# Shaping a Nanobody Against Methionine–tRNA Ligase

A histidine near the end of the target chain pairs its backbone with the binder's while also offering its ring for packing. The target is methionine–tRNA ligase from Lactobacillales, possibly just one domain of it, and the binder is a nanobody. Every structure and effect here is predicted, and none is measured.

Target sequence: MTFEEILPGLKAKKKYVRTGWGGAENYIQLFDSIEQNGVTLDVTPYFLINVSGEGEGFSMWSPTPCDVLANDWVEVHD

Starting nanobody: QVQLQESGGGLVQPGGSLRLSCAASGFAVSENWVSWVRQAPGEGREWVSSISGKRGLLYYADSVKGRFTIARDNVKNTLYLLMDSLKSDDTAVYYCAKAKKNSFKVEYFDYWGQGTQVTVSS

Backbone model:
Amino acid sequence: MTFEEILPGLKAKKKYVRTGWGGAENYIQLFDSIEQNGVTLDVTPYFLINVSGEGEGFSMWSPTPCDVLANDWVEVHD
Amino acid sequence: QVQLQESGGGLVQPGGSLRLSCAASGFAVSENWVSWVRQAPGEGREWVSSISGKRGLLYYADSVKGRFTIARDNVKNTLYLLMDSLKSDDTAVYYCAKAKKNSFKVEYFDYWGQGTQVTVSS
């Protein structure tokens, strides 16, 4: 799938990954809220990337021009 | 010793269903990146689907999404591919494979089964 094709799914908070990535990247996902002490706080939407390790790791993610133009996006399911 | 053995292939009509099995030994499917890959006659190997180790995240090629389901049974140490709505384009030898690291690229898969033939014919 292209980035244009996955964008509606990202807005629905579905998870996506590029098959061309090196394997440490599990998925990207859109976030627009955080939870603090049981309270949900709205935030400006942003992407996080989940990466492999002993524990689950999240980092801020921004698409490069290559990511925006890529056609190797696949959906990740739980 | 790592071993993989596929089964469950056969002849099926278009729109039909099959379940492939891959019995694994020498490693735990619950802890490893394991994949289904297919090779149609005269073509290269095509990645089909993967499941990640502990997380159990599921991945599908665009050509099979919505029709195929990858699953595993950690007690039997077995990987499955549930194939629905089969088309003639799905005719191939199906392999299960293990990689040392997560990858969608078949050149990084280092342990392979012998394959099982799936034939979809009208």

Residues are numbered sequentially along each chain, without an antibody scheme.

## The CDR2 and CDR3 loops

The first mutant combines L57Q and N102K. In the binder's CDR2, Leu57 rests against target Asn26, Tyr27 and Val76; in CDR3, Asn102 touches target Gly23. Does the pair sacrifice binding strength?

Result: No, predicted strength improves, and both replacements are carried forward. Gln57 keeps Val76 and hydrogen-bonds to target Asp78. Lys102 keeps Gly23 and hydrogen-bonds to the backbone of target Glu25 and Asn26, while binder Trp47 and Phe104 gain contact with target Val74. The added hydrogen bonds plausibly help, though neither replacement can take sole credit.

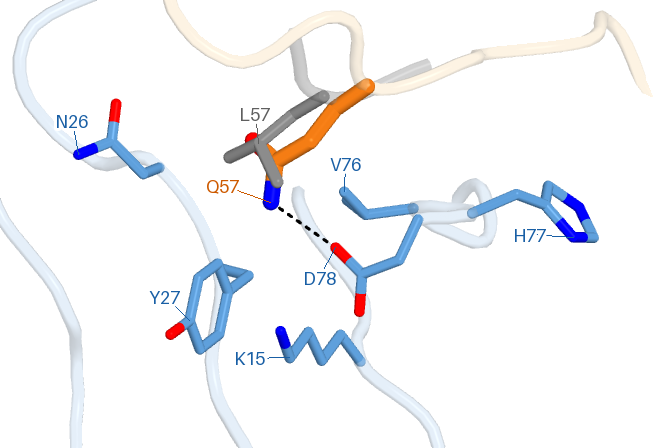
L57Q near target Val76 and Asp78, with the old side chain gray, the new one orange and target residues blue. Here and below, any dashes link polar atoms that lie close in one sampled model; the text counts only contacts that most of the models share.

Next come R55S, G56L and K102T. Binder Arg55 forms a salt bridge with target Glu56 and a hydrogen bond with Asn50, binder Gly56 grazes target His77, and Lys102 holds the target backbone. Is this mutant worse at binding than the best design so far?

Result: Yes, it is predicted to be far worse, with no reliable binding pose. Serine and threonine are probably too short to preserve those polar links.

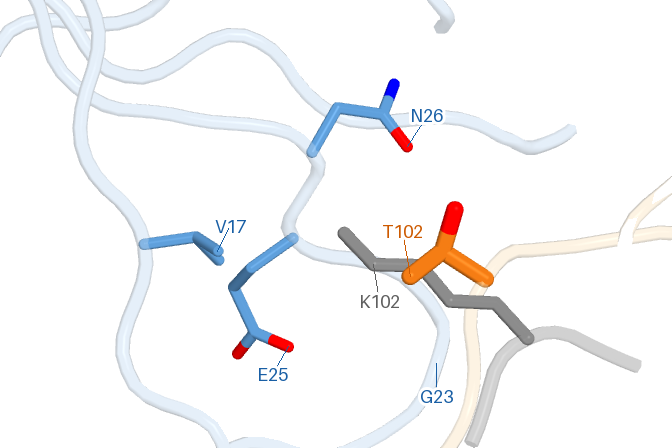
K102T beside target Gly23, Glu25 and Asn26.

Binder Leu58 makes the backbone pairing with target His77, and Phe104 covers target Val17, Thr19 and Val74. Is L58P with F104I an upgrade or a downgrade?

Result: A large predicted downgrade, leaving the binder's placement uncertain. Proline lacks a backbone hydrogen to donate and isoleucine lacks a broad ring, so either could be responsible.

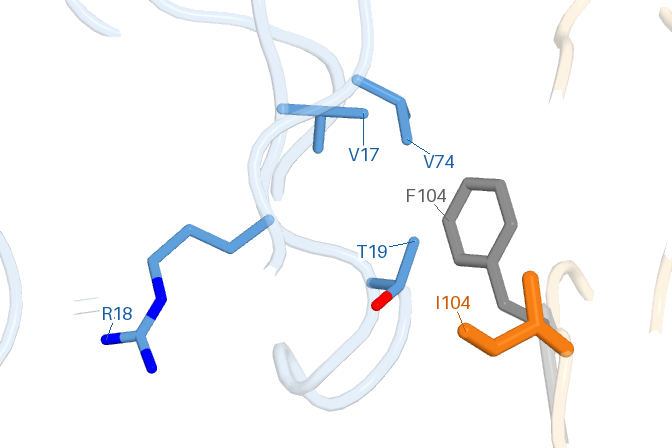
F104I, overlaid on the earlier pose, near target Val17, Thr19 and Val74.

R55S removes the binder's charged partner for target Glu56, while Y59V shrinks Tyr59, which lies against target Val17 and Val76. Is this mutant going to bind worse?

Result: Yes, far worse in the prediction, and no convincing complex emerges. Losing both a salt bridge and hydrophobic cover is a likely cause.

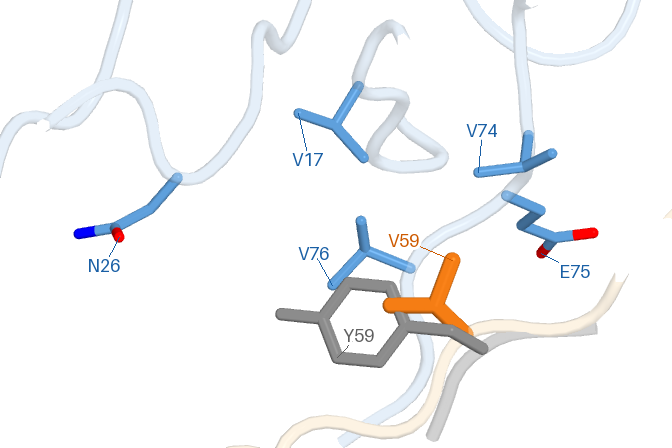
Y59V beside target Val17 and Val76.

Y59L puts a leucine where that tyrosine meets the target valines, and K102Q neutralizes the lysine bonded to target Glu25 and Asn26. Can this mutant out-bind the best design so far?

Result: No, it is predicted to fall far short, without a dependable pose. Hydrophobicity alone may be insufficient at binder position 59, or the charge at 102 may matter.

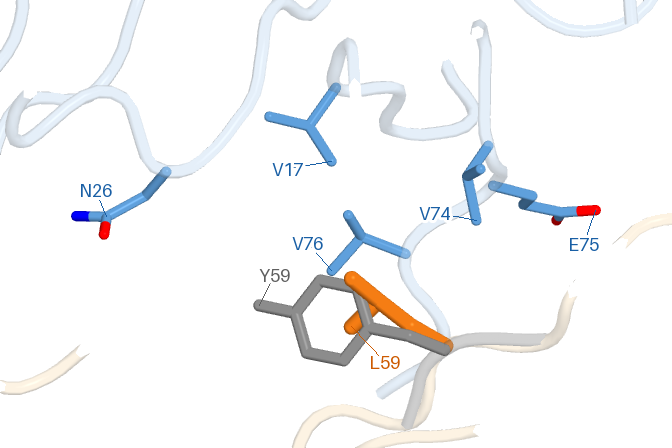
Y59L beside target Val17 and Val76.

L58Q and F104K put polar side chains where leucine meets target His77 and phenylalanine meets Val17, Thr19 and Val74. Does this mutant retain less affinity?

Result: Yes, it is expected to retain far less, and its contacts cannot be trusted. Burying a lysine's charge against valines is probably costly, although L58Q may contribute.

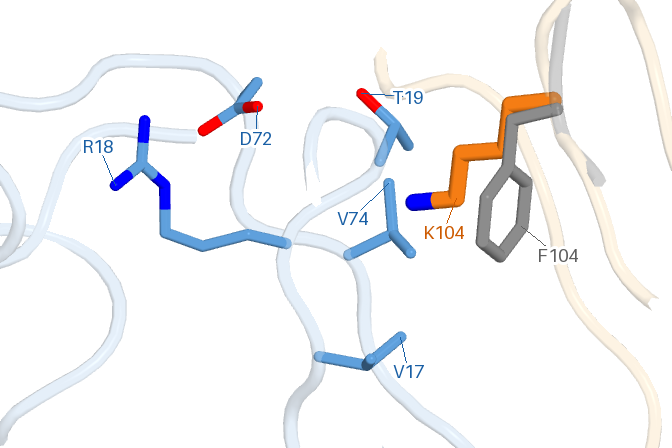
F104K, overlaid on the earlier pose, near target Val17, Thr19 and Val74.

K102R changes the binder's link to the backbone of target Glu25 and Asn26. D110N alters Asp110, a CDR3 residue with no lasting target contact. Do they sacrifice binding strength?

Result: No, computed strength is roughly preserved, but the mutant is not adopted. Arg102 bonds only to the Glu25 backbone, and binder Lys65 loses contact with target Met1. Another long, positive side chain seems able to stand in for lysine.

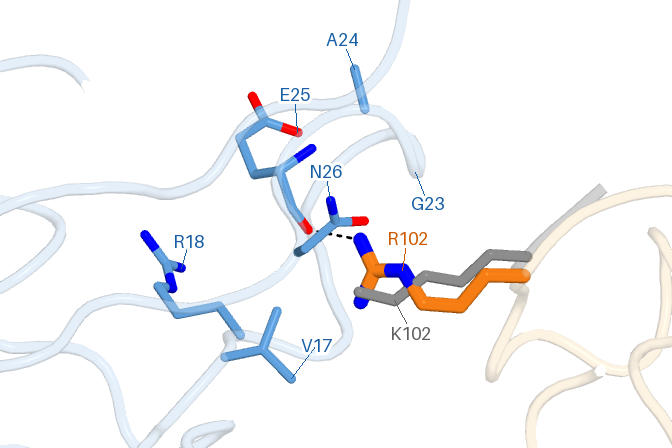
K102R beside target Gly23, Glu25 and Asn26.

G56E adds an acid where binder Gly56 skims target His77, and F104V removes the ring over target Val17, Thr19 and Val74. Is this mutant worse at binding?

Result: Yes, it is modelled as far worse, with no clear docking position. Valine may leave the patch underfilled, or the binder loop may need glycine's flexibility.

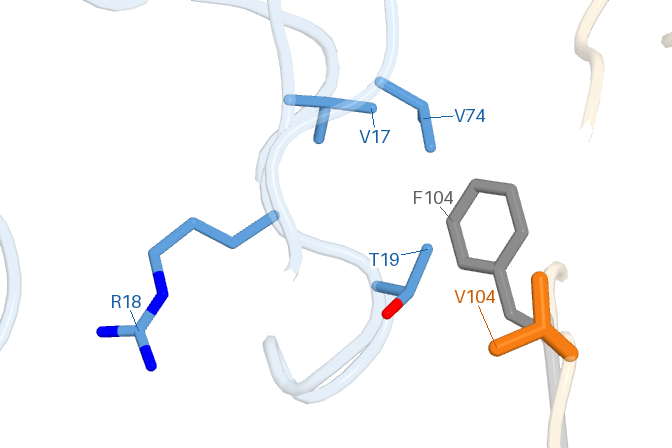
F104V, overlaid on the earlier pose, near target Val17, Thr19 and Val74.

## Around target His77 and the valines

L58K replaces the leucine that touches target His77 and pairs with its backbone. S103T alters CDR3's Ser103, which has no steady partner. Is this an upgrade or a downgrade?

Result: A predicted upgrade, and both replacements are kept. Lys58 preserves the backbone bond but gives up the packing, while Thr103 still makes no lasting contact. Leucine's packing thus looks dispensable, but the contacts do not explain the gain.

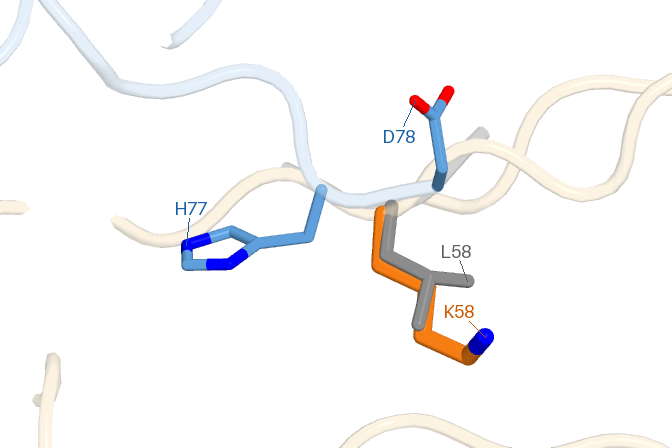
L58K beside target His77 and Asp78.

Binder Arg55 now sits near the like charge of target Lys15 while pairing with Glu56. Binder Gly56 still brushes target His77, and Phe104 covers the patch around target Val17. Are R55K, G56P and F104M together going to weaken binding?

Result: Yes, predicted binding is far worse, with no credible pose. Charge and hydrophobicity are conserved, so side-chain shape or proline's rigidity may be the problem.

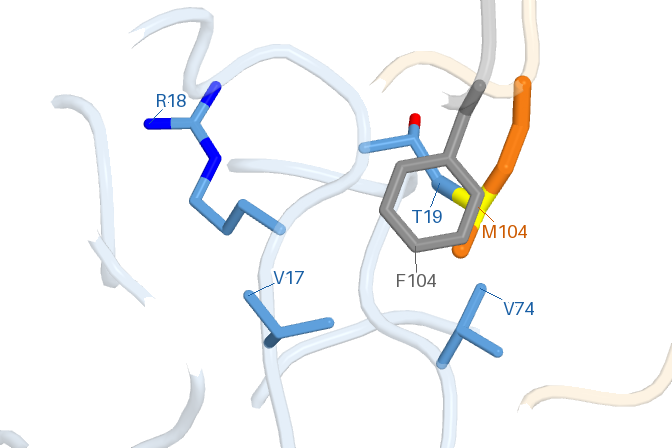
F104M beside target Val17, Thr19 and Val74.

Y59F removes the hydroxyl from the ring against target Val17 and Val76, and D110N again neutralizes a residue without steady contacts. Can this mutant out-bind the best design so far?

Result: No, the prediction is a near tie, and it is set aside. Phe59 touches the same valines, suggesting that the hydroxyl adds little.

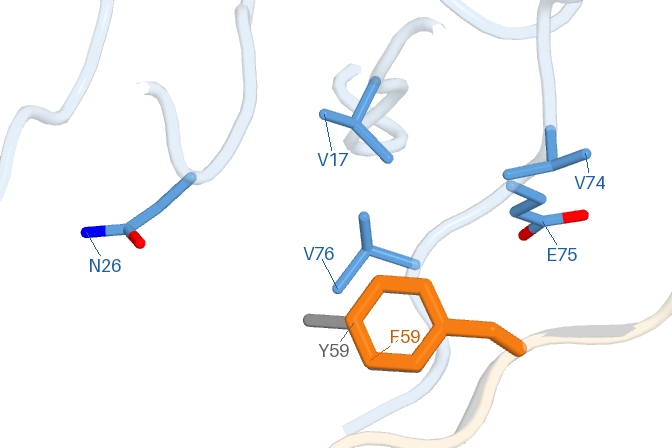
Y59F beside target Val17 and Val76.

Y59F and D110N return with W33F in CDR1. Of the old residues, only Tyr59 steadily touches the target, at Val17 and Val76. Does this mutant retain less affinity?

Result: No, it is predicted to hold more, and all three replacements are carried forward. Binder Trp47 gains target Thr19, and Lys102 trades its bond with the target Asn26 backbone for bonds to that side chain and the Gly23 backbone. Binder Phe104 loses target Val74, and Lys65 loses Met1. Only W33F separates this mutant from the previous one, so it makes the difference in this background. Phe33 has no steady target contact and may act by letting the loops settle differently.

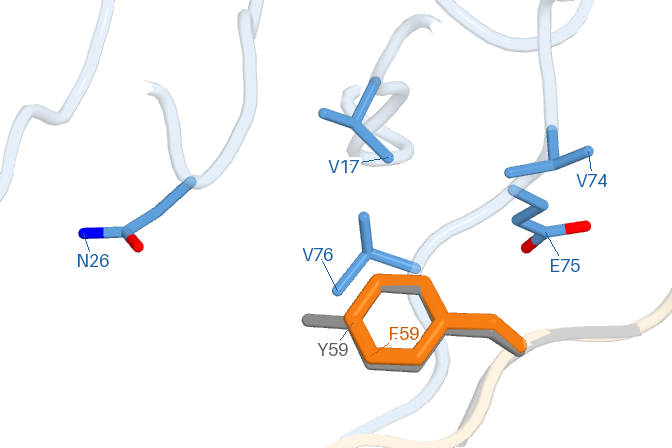
Y59F among target Val17, Val74 and Val76.

## The target's glycine-rich loop and its neighbours

Binder Lys102 now bonds to target Gly23, Glu25 and Asn26, Arg55 pairs with target Glu56, and binder Gly56 lies at the edge of target His77. Do R55N, G56T and K102F sacrifice binding strength?

Result: Yes, much predicted strength is lost, along with any reliable pose. Phenylalanine's side chain cannot donate hydrogen bonds and asparagine cannot form a salt bridge, both plausible causes.

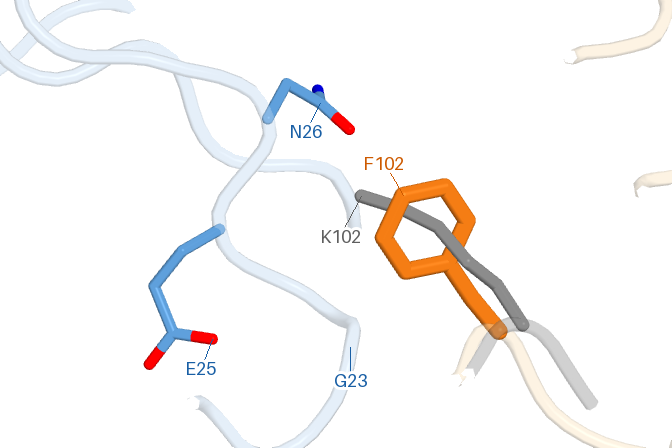
K102F, overlaid on the earlier pose, near target Gly23, Glu25 and Asn26.

K102N shortens the residue reaching that target loop, and F104M replaces the ring on target Val17 and Thr19. Is this mutant worse than the best design so far?

Result: Yes, computed binding is far worse, and the placement is unresolved. The starting design docks with Asn102, which casts suspicion on methionine without isolating it.

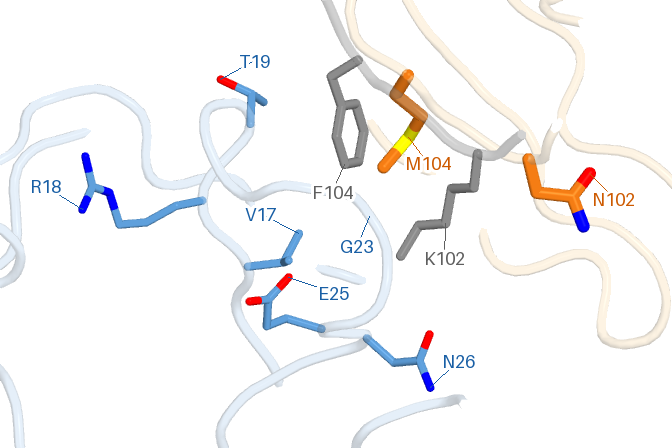
K102N and F104M, overlaid on the earlier pose, near target Val17, Thr19, Gly23 and Asn26.

G56S enlarges the binder glycine beside target His77. Q57L restores leucine where Gln57 touches target Val76 and bonds to Asp78. Is this an upgrade or a downgrade?

Result: A predicted downgrade. Leu57 again meets target Asn26, Tyr27 and Val76, and Ser56 only skims His77 and Asp78. Binder Lys58 gains a bond to the Asp78 backbone, but Lys102 loses its bond to Asn26, and Lys105 its bond to target Gly20. These losses, with glutamine's, may outweigh the added packing.

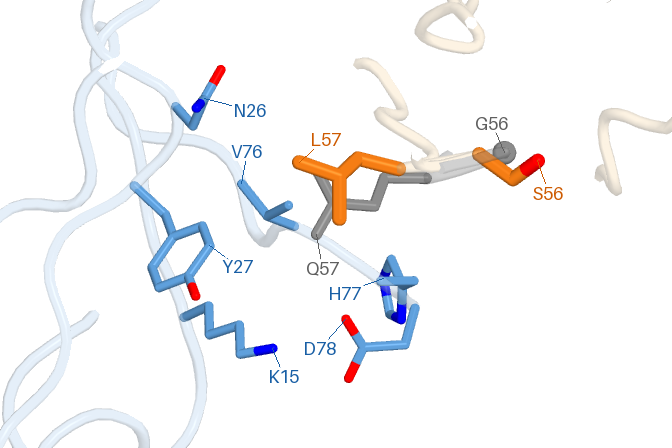
Q57L and G56S near target Tyr27, Val76, His77 and Asp78.

K58N changes the residue paired with the target His77 backbone, and F104H changes the ring on target Val17 and Thr19. Is this mutant going to bind worse?

Result: Yes, it is expected to bind far worse, with no well-defined complex. Histidine is aromatic but perhaps too small and polar for this patch.

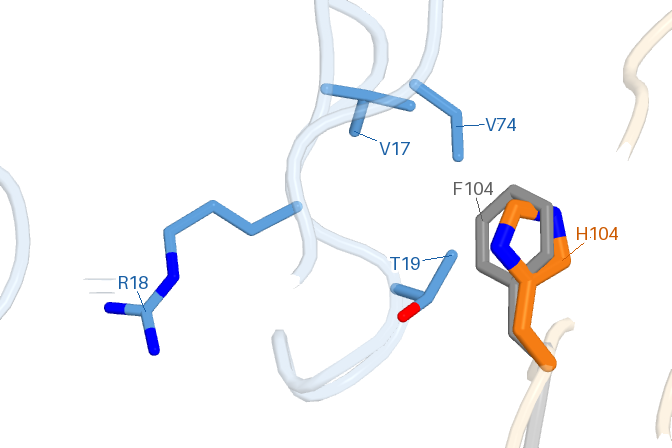
F104H, overlaid on the earlier pose, near target Val17 and Thr19.

K58S and F104N place small polar residues at those same contacts. Can this mutant out-bind the best design so far?

Result: No, it falls far short in the prediction and finds no trustworthy pose. Serine can still pair through its backbone, so the missing ring is the likelier cause.

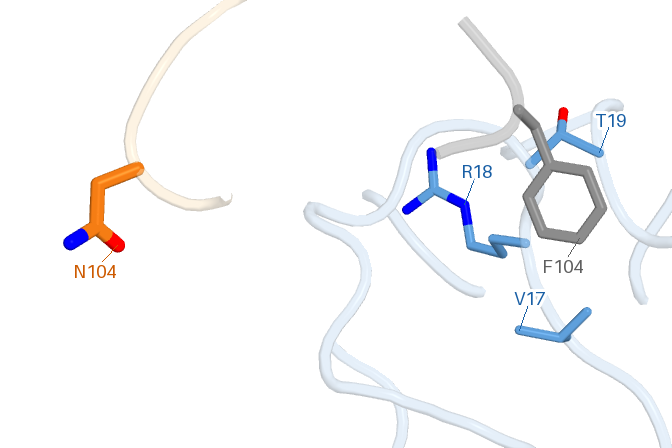
F104N, overlaid on the earlier pose, near target Val17, Arg18 and Thr19.

K58T alters the partner of target His77, and K102L removes the amine bonded to target Gly23, Glu25 and Asn26. Does this mutant retain less affinity?

Result: Yes, far less is predicted, and its orientation is uncertain. Leucine's inability to supply those hydrogen bonds probably matters, though threonine may also contribute.

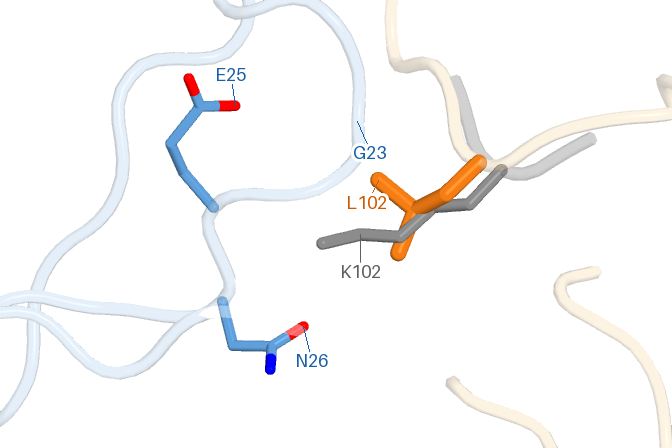
K102L, overlaid on the earlier pose, near target Gly23, Glu25 and Asn26.

## The whole interface

The best design overall carries W33F, L57Q, L58K, Y59F, N102K, S103T and D110N. It is predicted to bind far better than the start, through a confidently modelled interface.

Final nanobody: QVQLQESGGGLVQPGGSLRLSCAASGFAVSENFVSWVRQAPGEGREWVSSISGKRGQKFYADSVKGRFTIARDNVKNTLYLLMDSLKSDDTAVYYCAKAKKKTFKVEYFNYWGQGTQVTVSS

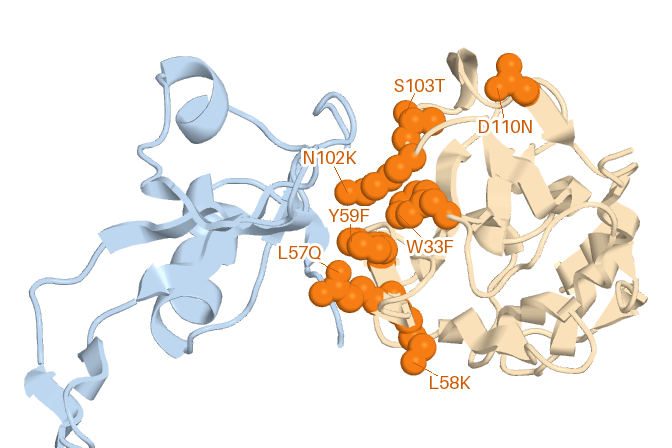
The final complex, with the target pale blue, the binder pale orange and changed side chains as orange spheres.

The predictions favor aromatic cover for the target's hydrophobic surface: Phe104 over target Val17 and Thr19, and phenylalanine or tyrosine at binder position 59 over Val17 and Val76. Around these, they favor Arg55 opposite target Glu56, Gln57 reaching target Asp78, and a long positive side chain at 102 for the loop around target Gly23. Binder position 58 pairs through its backbone with target His77 and accommodates lysine, while Phe33 appears to help indirectly.

They disfavor mutants that replace binder Phe104, Arg55 or Gly56, remove the ring at 59, or neutralize 102. Each such replacement comes with others, so its individual cost remains an inference.